Target, human neudesin: GQTPRPAERGPPVRLFTEEELARYGGEEEDQPIYLAVKGVVFDVTSGKEFYGRGAPYNALTGKDSTRGVAKMSLDPADLTHDTTGLTAKELEALDEVFTKVYKAKYPIVGYTARRILNEDGSPNLDFKPEDQPHFDIKDEF

Starting antibody Fv: VH: QVQLQESGPGLVKPSETLSLTCTVSGFKGSIAMDHWVRQAPGKGLEWLGVIYNTGSPKYNTPFTSRLTISVDTSKNQFSLKLSSVTAADTAVYYCARDTIWDFEHWGQGTLVTVSS VL: EIVLTQSPDFQSVTPKEKVTITCRASQSVLDDLHWYQQKPDQSPKLLIKHADQLHSGIPSRFSGSGSGTDFTLTINSLEAEDAATYYCQQWLELPYTFGQGTKLEIK

The predicted pose of the binder on its target:
Amino acid sequence: GQTPRPAERGPPVRLFTEEELARYGGEEEDQPIYLAVKGVVFDVTSGKEFYGRGAPYNALTGKDSTRGVAKMSLDPADLTHDTTGLTAKELEALDEVFTKVYKAKYPIVGYTARRILNEDGSPNLDFKPEDQPHFDIKDEF
Amino acid sequence: QVQLQESGPGLVKPSETLSLTCTVSGFKGSIAMDHWVRQAPGKGLEWLGVIYNTGSPKYNTPFTSRLTISVDTSKNQFSLKLSSVTAADTAVYYCARDTIWDFEHWGQGTLVTVSS
Amino acid sequence: EIVLTQSPDFQSVTPKEKVTITCRASQSVLDDLHWYQQKPDQSPKLLIKHADQLHSGIPSRFSGSGSGTDFTLTINSLEAEDAATYYCQQWLELPYTFGQGTKLEIK
């Protein structure tokens, strides 16, 4: 019979606090540019034309901008993870952009504390990493 | 109701500067980018350039030496100037406003003819 | 820059029939491909965004499919009002580019 091989798995899960994520808002040329949507941290550096310093979507970077994506808003009050009061249409739009833009175009580099941890700081045992098969095909030697 | 309206002279002499303004009314939400697109008679759509919500413009490569796009936020307007025009610049010119992920709002277009 | 090539350039079609228009990109645009309808003397009107998402208010006879480099706009059961020119447009990166257009006429 065939012995089980170790399961292939993605890179270790990296946790981002709000303070740590804020360092990646495109203000420093030699730093990557990150933003979070639905608690998933994406590396948007390849999109610096849109997300870099002075670019139109820069306001979304360095933070969890879930609400802003759902509302299609760059207003400062909407640059937050908080989905309270969003309509079903806004939540649907959020899921479409999350899948069709961020998961499709940008590699995941980690997850926010709110996604990985419970409010008391214990690990969220229901946490599951997001799947990006198109970025997982890079082979080892 | 969101409306974008192009305005400016409909006739421009060769070698002069084509100048258009887009006035936006009724818009609610956050602007990402404002665009100019043109369409020569009987031809397809050609993207000219954009001005970001930060005030930074980006131009399509053939137009980098002749095109200026600017914004006047106090008047809810953005503008196009295209210098040294020829008959090849005769087209319907459209302004458009992009929110975050697509061209959501277009003006009705204005024909500009370059002729002596 | 990313070149979009549509096929066909022109098609004369019969009402009630299914119409298929294709758009091929010179390099992958992922799902960042939009379809526009333009009637004579009108500005372009967004039909399909992100390759397959019907824009609000667009009749369900319109649909889009594809990803990467090959995309299709389909009109099921064509109506007379669908006579127009159709453009694909990529917005993965600036400069934005449009396909050359496909003109549909009713027989």

The site combined two neudesin loops, Gly54–Tyr57 and Met72–Asp75, with helical residues including Glu49, Phe50 and several between Glu96 and Lys105. Binder residues carry the prefix VH or VL, unprefixed residues belong to neudesin, and numbering is sequential along each chain.

In the starting design, VH Ser30 hydrogen-bonded to the Leu74 backbone, CDR-H2 lay along Gly54–Pro56, and VH Ile100 and VH Trp101 covered a hydrophobic patch around Tyr57, Met72 and Val101. VL Asp32 formed a salt bridge with Lys105, and VL Leu94 rested against Glu49. All structures and binding effects described here were computed, and none was measured.

## Step 1

VH Ser30→Met/VH Ile100→Pro ranked worse than the starting design. The serine had bonded to Leu74, and the isoleucine had contacted Tyr57 and Met72. No reliable pose emerged, so the lost hydroxyl and a proline-constrained CDR-H3 were only possible causes.

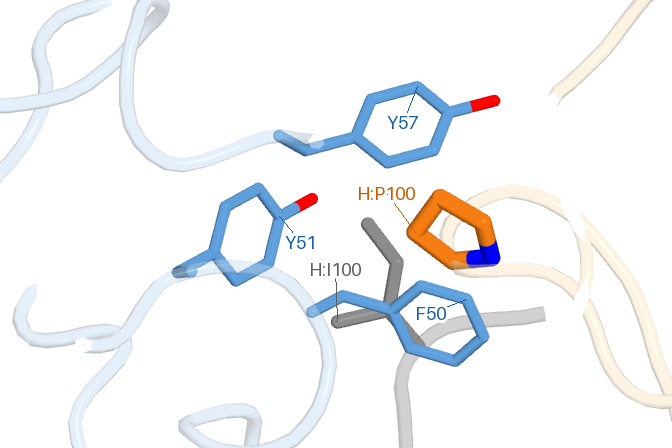
VH Ile100→Pro near Phe50, Tyr51 and Tyr57, with the old binder overlaid on the new pose (old side chain gray, new orange, target residues blue). These views use one predicted model apiece and draw its polar contacts as dashes; only those that persist from model to model count as bonds in the text.

## Step 2

VH Ala32→Tyr/VH Ile100→Ser was expected to hurt binding. Both original residues had touched Tyr57, and the variant could not be placed with confidence. Crowding by tyrosine or the loss of nonpolar contact may have contributed.

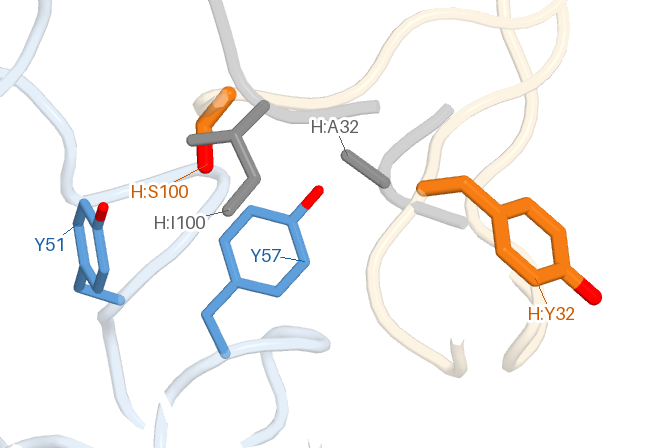
VH Ala32→Tyr/VH Ile100→Ser near Tyr51 and Tyr57, with the old binder overlaid on the new pose.

## Step 3

VH Thr54→Trp/VL Asp31→Gln was predicted to bind worse, and its pose was uncertain. VH Thr54 had hydrogen-bonded to the Gly54 backbone, whereas VL Asp31 had no steady partner, making the bulky indole the likelier cause.

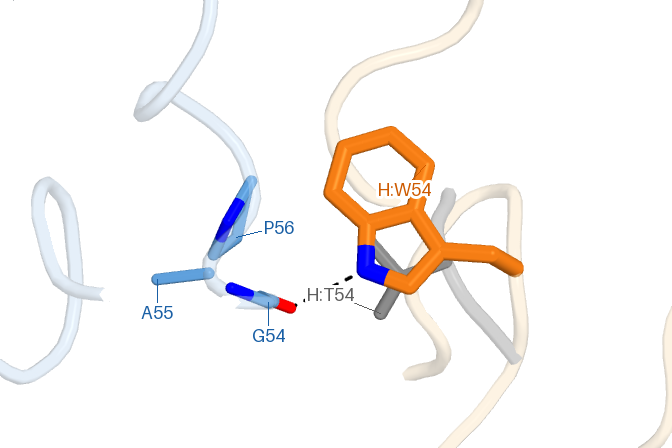
VH Thr54→Trp beside Gly54, Ala55 and Pro56.

## Step 4

VH Ser30→Thr/VH Ala32→Asn also ranked worse and gave no dependable pose. Threonine kept a hydroxyl, but its branching beside Ser73 and Leu74, or a polar amide where alanine had met Tyr57, may have fitted poorly.

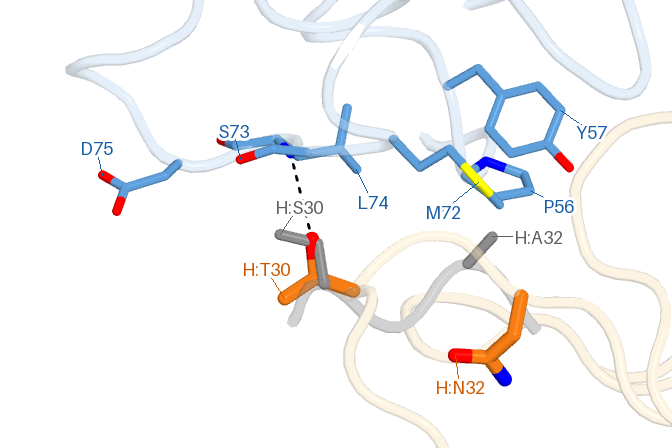
VH Ser30→Thr/VH Ala32→Asn with Pro56, Tyr57 and Met72–Asp75.

## Step 5

VL Asp32→Tyr/VL Gln53→Ala ranked about the same and was not kept. Tyrosine traded the Lys105 salt bridge for packing against Val101 and Lys105, while alanine gave up only a faint contact with Lys100. New contacts elsewhere, including VL His50 with Lys100, may have helped offset the lost charge pair.

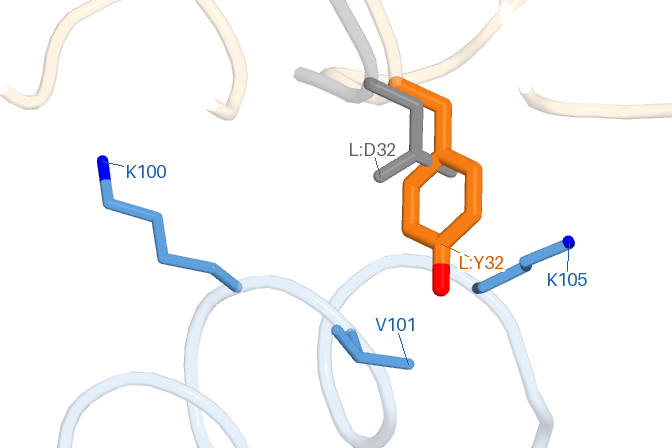
VL Asp32→Tyr with Lys100, Val101 and Lys105.

## Step 6

With VH Met33→Ile/VL Asp32→Trp, predicted binding was worse. The pair replaced a flexible side chain lying against Phe50 and removed the acid paired with Lys105. The pose was too uncertain to show what took their place.

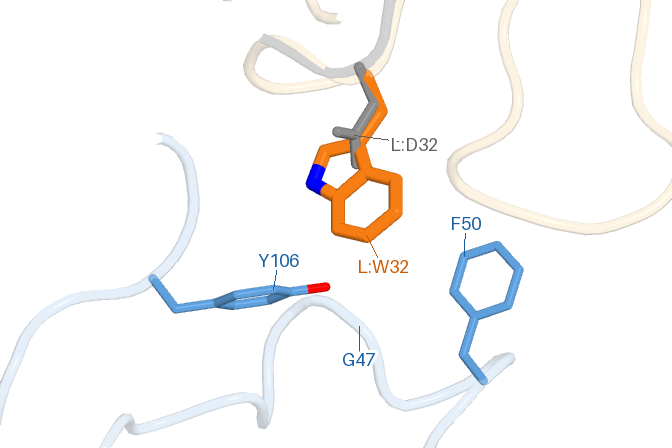
VL Asp32→Trp near Gly47, Phe50 and Tyr106, with the old binder overlaid on the new pose.

## Step 7

VH Asn53→Tyr/VL Asp52→Ala was expected to hurt, and no trustworthy pose was found. The asparagine had lain against Pro56 and bonded to its backbone, a fit that a large ring might not reproduce. The aspartate had made no consistent contact.

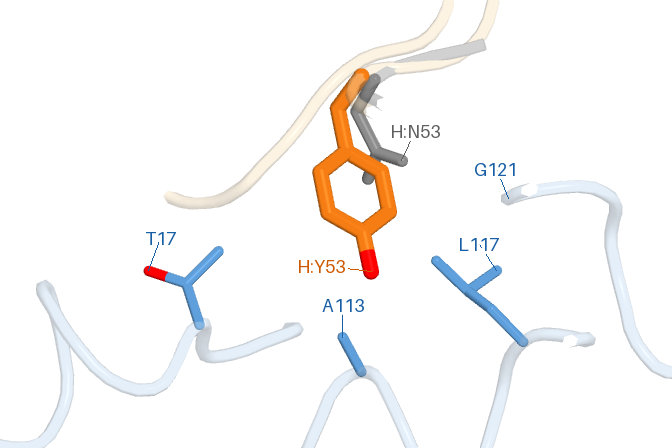
VH Asn53→Tyr near Thr17, Ala113, Leu117 and Gly121, with the old binder overlaid on the new pose.

## Step 8

VL Leu30→Ile/VL Leu92→Tyr left the ranking essentially unchanged and was set aside. Neither leucine had engaged the target much. The isoleucine only grazed Lys138, and the tyrosine found no steady partner.

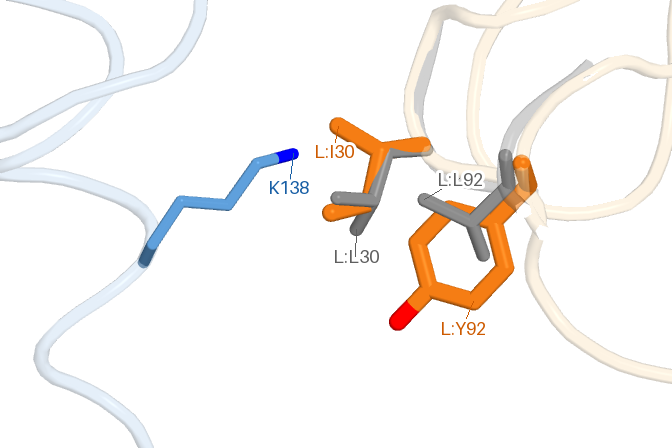
VL Leu30→Ile/VL Leu92→Tyr with Lys138, with the old binder overlaid on the new pose.

## Step 9

VH Ser30→Arg/VL Asp32→Ile ranked worse. It removed both the small hydrogen-bonding residue at Leu74 and the salt bridge to Lys105. Either loss could have mattered, but the new contacts could not be reliably assigned.

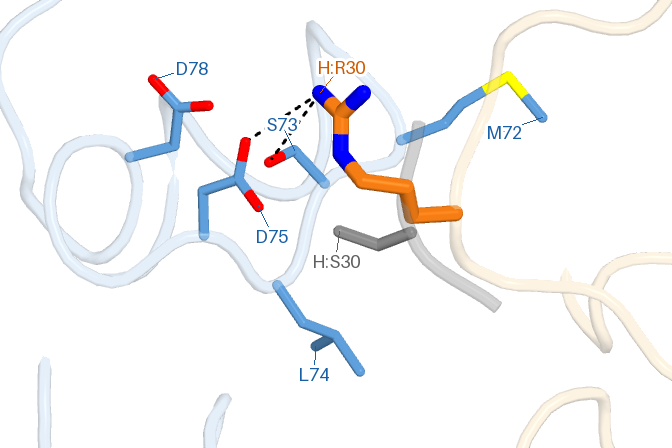
VH Ser30→Arg with Met72–Asp75 and Asp78.

## Step 10

VH Thr54→Gly/VH Trp101→Phe was predicted to bind about equally well, so the starting design remained the running best. Glycine lost the bond to Gly54. The smaller ring kept Val97 and Val101 and exchanged Val69 and Met72 for Glu96. New CDR-H1 contacts with Tyr57, Leu60 and Ser73 may have compensated.

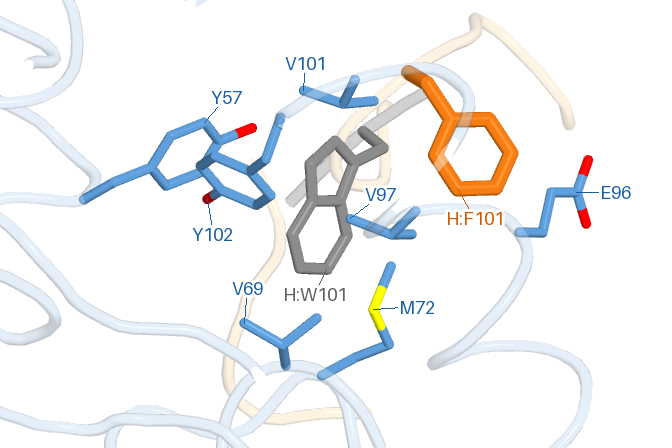
VH Trp101→Phe among Val69, Met72, Glu96, Val97 and Val101.

## Step 11

VH Ile31→Met/VL Leu30→Tyr ranked far better and became the running best. Where isoleucine had only brushed Leu74, the longer, unbranched methionine lay against Tyr57, Met72, Ser73 and Leu74, spanning both target loops. The tyrosine brought a previously idle position onto Lys105, whose methylene chain suits an aromatic face. VL Lys49 also gained a salt bridge with Glu96. Both substitutions added packing, and their contributions could not be separated.

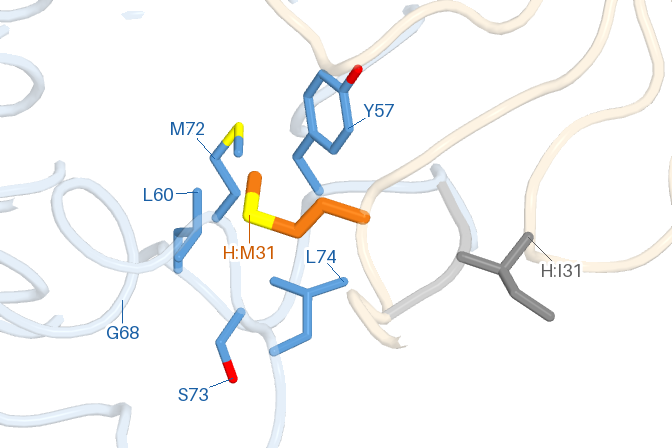
VH Ile31→Met among Tyr57, Leu60, Gly68 and Met72–Leu74.

## Step 12

VH Trp101→Phe/VL Asp31→Leu was predicted to bind far better and was carried forward. Phenylalanine kept Val101 and gained Tyr57 while losing Met72 and Val97. VL Asp31 had by now formed a salt bridge with Lys100; leucine gave this up but contacted both Lys100 and Ala104. VH Ser30 also gained a hydrogen bond to Asp75. Because the same phenylalanine had been part of a neutral pair in step 10, the leucine or the altered background may have made the difference.

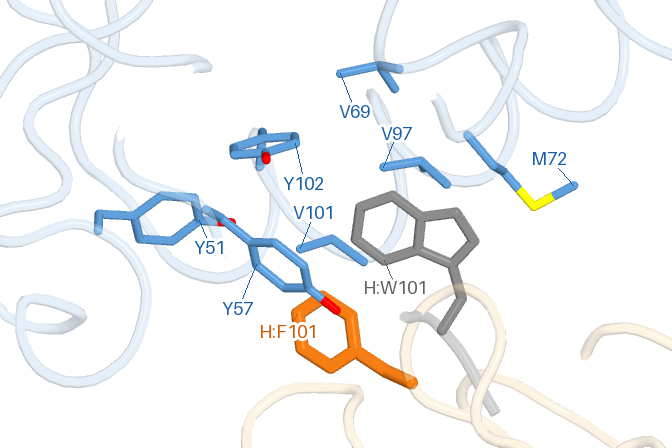
VH Trp101→Phe among Tyr57, Met72, Val97 and Val101.

## Step 13

VH Ile100→Asn/VL Val29→Ile was expected to help and was retained. Packing against Met72 gave way to glancing contacts with Met72, Glu96 and Val97, and VL position 29 still had no steady contact. These direct contacts did not explain the gain. The effect may have been indirect, since VH Phe101 now reached Met72 and Val97, although VH Tyr52 lost its hydrogen bond to Glu49.

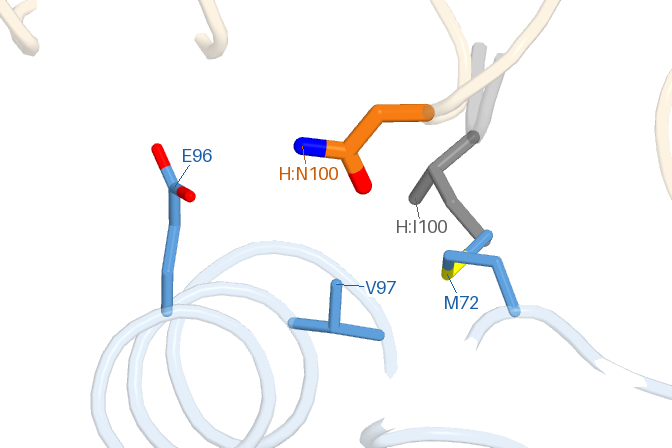
VH Ile100→Asn with Met72, Glu96 and Val97.

## Step 14

VH Tyr52→Asp/VL Leu94→Phe ranked slightly better and became the running best. Aspartate preserved the contact with Pro56. Phenylalanine stayed against Glu49, bonded to it through its own backbone and reached Phe50, a plausible aromatic partner. VH Met33 meanwhile lost contact with Tyr57.

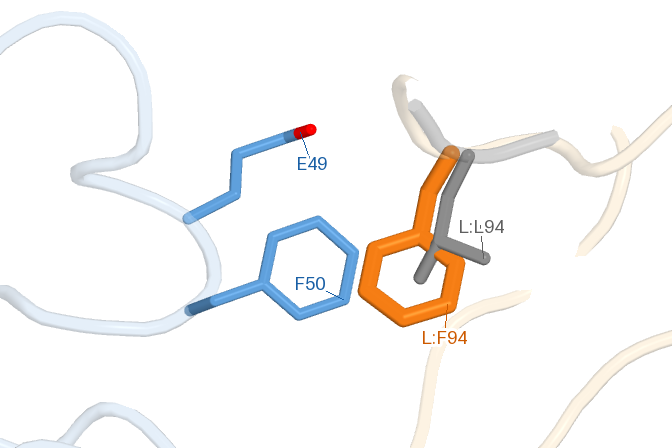
VL Leu94→Phe beside Glu49 and Phe50.

## Step 15

Predicted binding was worse with VH Met31→Leu/VH Asn53→Val, which was discarded. Leucine touched the same residues as methionine, whereas valine stayed against Pro56 but lost the hydrogen bond to its backbone. That loss was a plausible cause, though contacts also disappeared elsewhere, including VH Phe101 with Met72 and VL Tyr96 with Phe50.

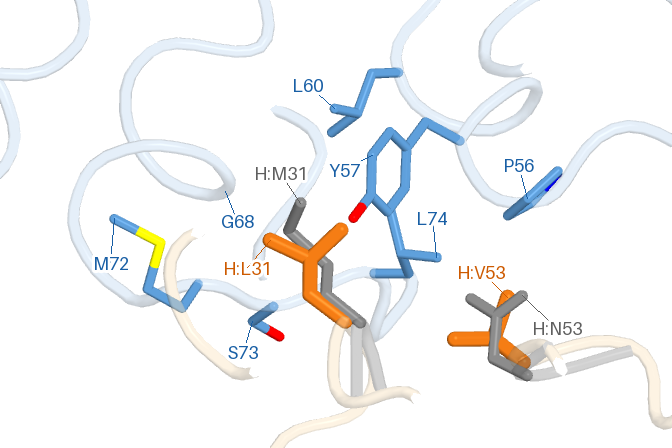
VH Met31→Leu/VH Asn53→Val with Pro56, Tyr57 and Met72–Leu74.

## Step 16

VL Gln53→Ile/VL Glu93→Ser ranked about level with the running best and was not adopted. Isoleucine remained against Glu96 and traded a hydrogen bond there for packing on Lys100, apparently an even exchange. Serine, like the glutamate before it, only skimmed Glu49 and Phe50.

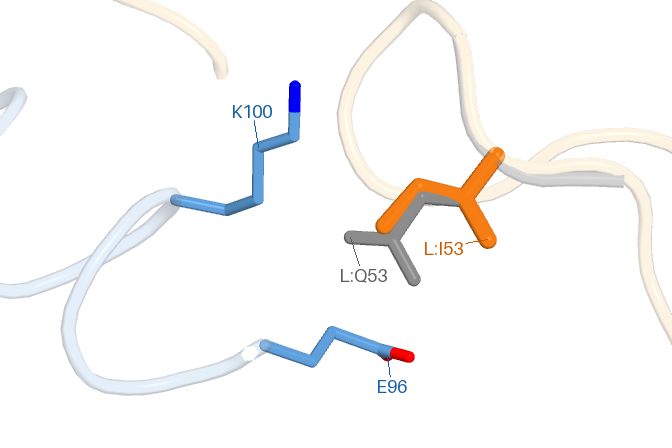
VL Gln53→Ile beside Glu96 and Lys100.

## Step 17

VH Ser30→Thr/VL Trp91→Met was expected to hurt and was dropped. Threonine kept the bond to the Leu74 backbone but lost the packing there and the bonds to Asp75. Methionine gave up the indole's contact with Val101 and scarcely reached Lys105, while VH Phe101 lost Tyr57. Either substitution could have been responsible.

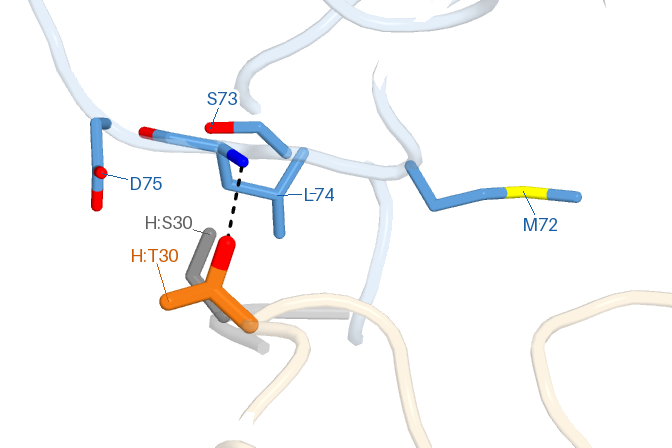
VH Ser30→Thr beside Met72–Asp75.

## Step 18

VL Leu92→Asp/VL Phe94→Lys ranked far worse, leaving the running best in place. Aspartate, at a previously marginal position, formed a salt bridge with Lys105, and lysine formed another with Glu49. However, the ring's packing against Glu49 and Phe50 and the backbone bond to Glu49 were lost, as were the bonds from VH Ser30 to Asp75. Charge pairs carry a desolvation cost, and these probably did not repay the losses.

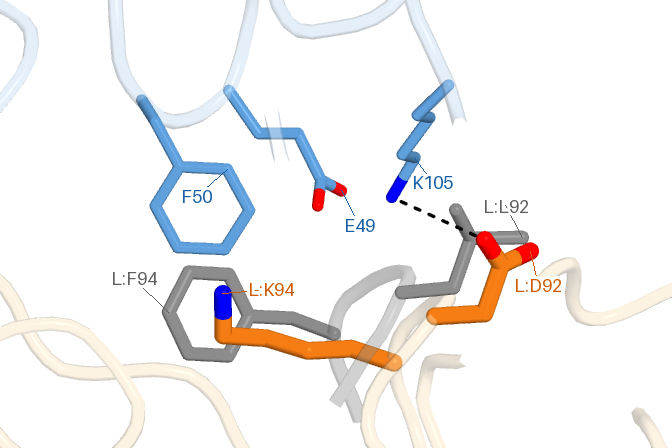
VL Leu92→Asp/VL Phe94→Lys with Glu49, Phe50 and Lys105.

## Final design and target preferences

The best design overall came from step 14: VH: QVQLQESGPGLVKPSETLSLTCTVSGFKGSMAMDHWVRQAPGKGLEWLGVIDNTGSPKYNTPFTSRLTISVDTSKNQFSLKLSSVTAADTAVYYCARDTNFDFEHWGQGTLVTVSS VL: EIVLTQSPDFQSVTPKEKVTITCRASQSIYLDLHWYQQKPDQSPKLLIKHADQLHSGIPSRFSGSGSGTDFTLTINSLEAEDAATYYCQQWLEFPYTFGQGTKLEIK

It carried the substitutions of steps 11 to 14, ranked far better than the start and had a confidently predicted interface.

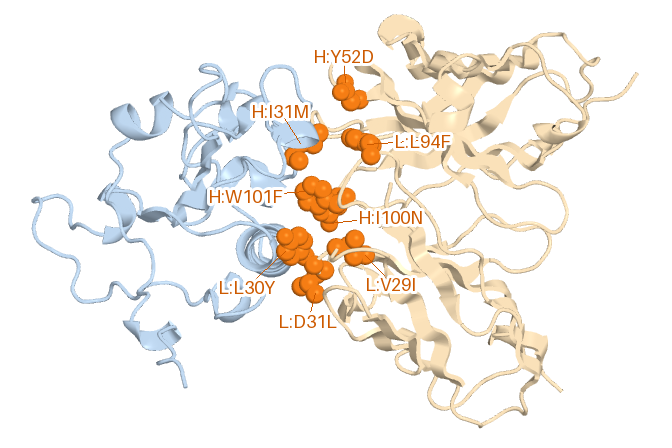
The final complex, with neudesin pale blue, the binder pale orange and side chains that differ from the start as orange spheres.

The predictions favored broad nonpolar packing flanked by small hydrogen-bonding residues. At the centre, flexible VH Met31 spanned Tyr57 and Met72–Leu74, and aromatic VH Phe101 joined Tyr57 and Met72 to Val97 and Val101. Aromatic or aliphatic side chains suited the helices: VL Tyr30 on Lys105, VL Leu31 on Lys100 and Ala104, VL Trp91 on Val101, and VL Phe94 on Glu49 and Phe50. The polar anchors were VH Ser30 at Leu74 and Asp75, and VH Asn53 at Pro56. VL Asp32 and VL Asp52 paired with Lys105 and Lys100, respectively, although tyrosine was tolerated at VL position 32.

Because substitutions always came in pairs, preferences at single positions remained inferences. Within that limit, the predictions argued against enlarging VH Ser30, replacing the VH Asn53 amide with tyrosine or valine, adding bulk at VH positions 32 or 54, and trading the aromatic packing of VL Phe94 for a salt bridge.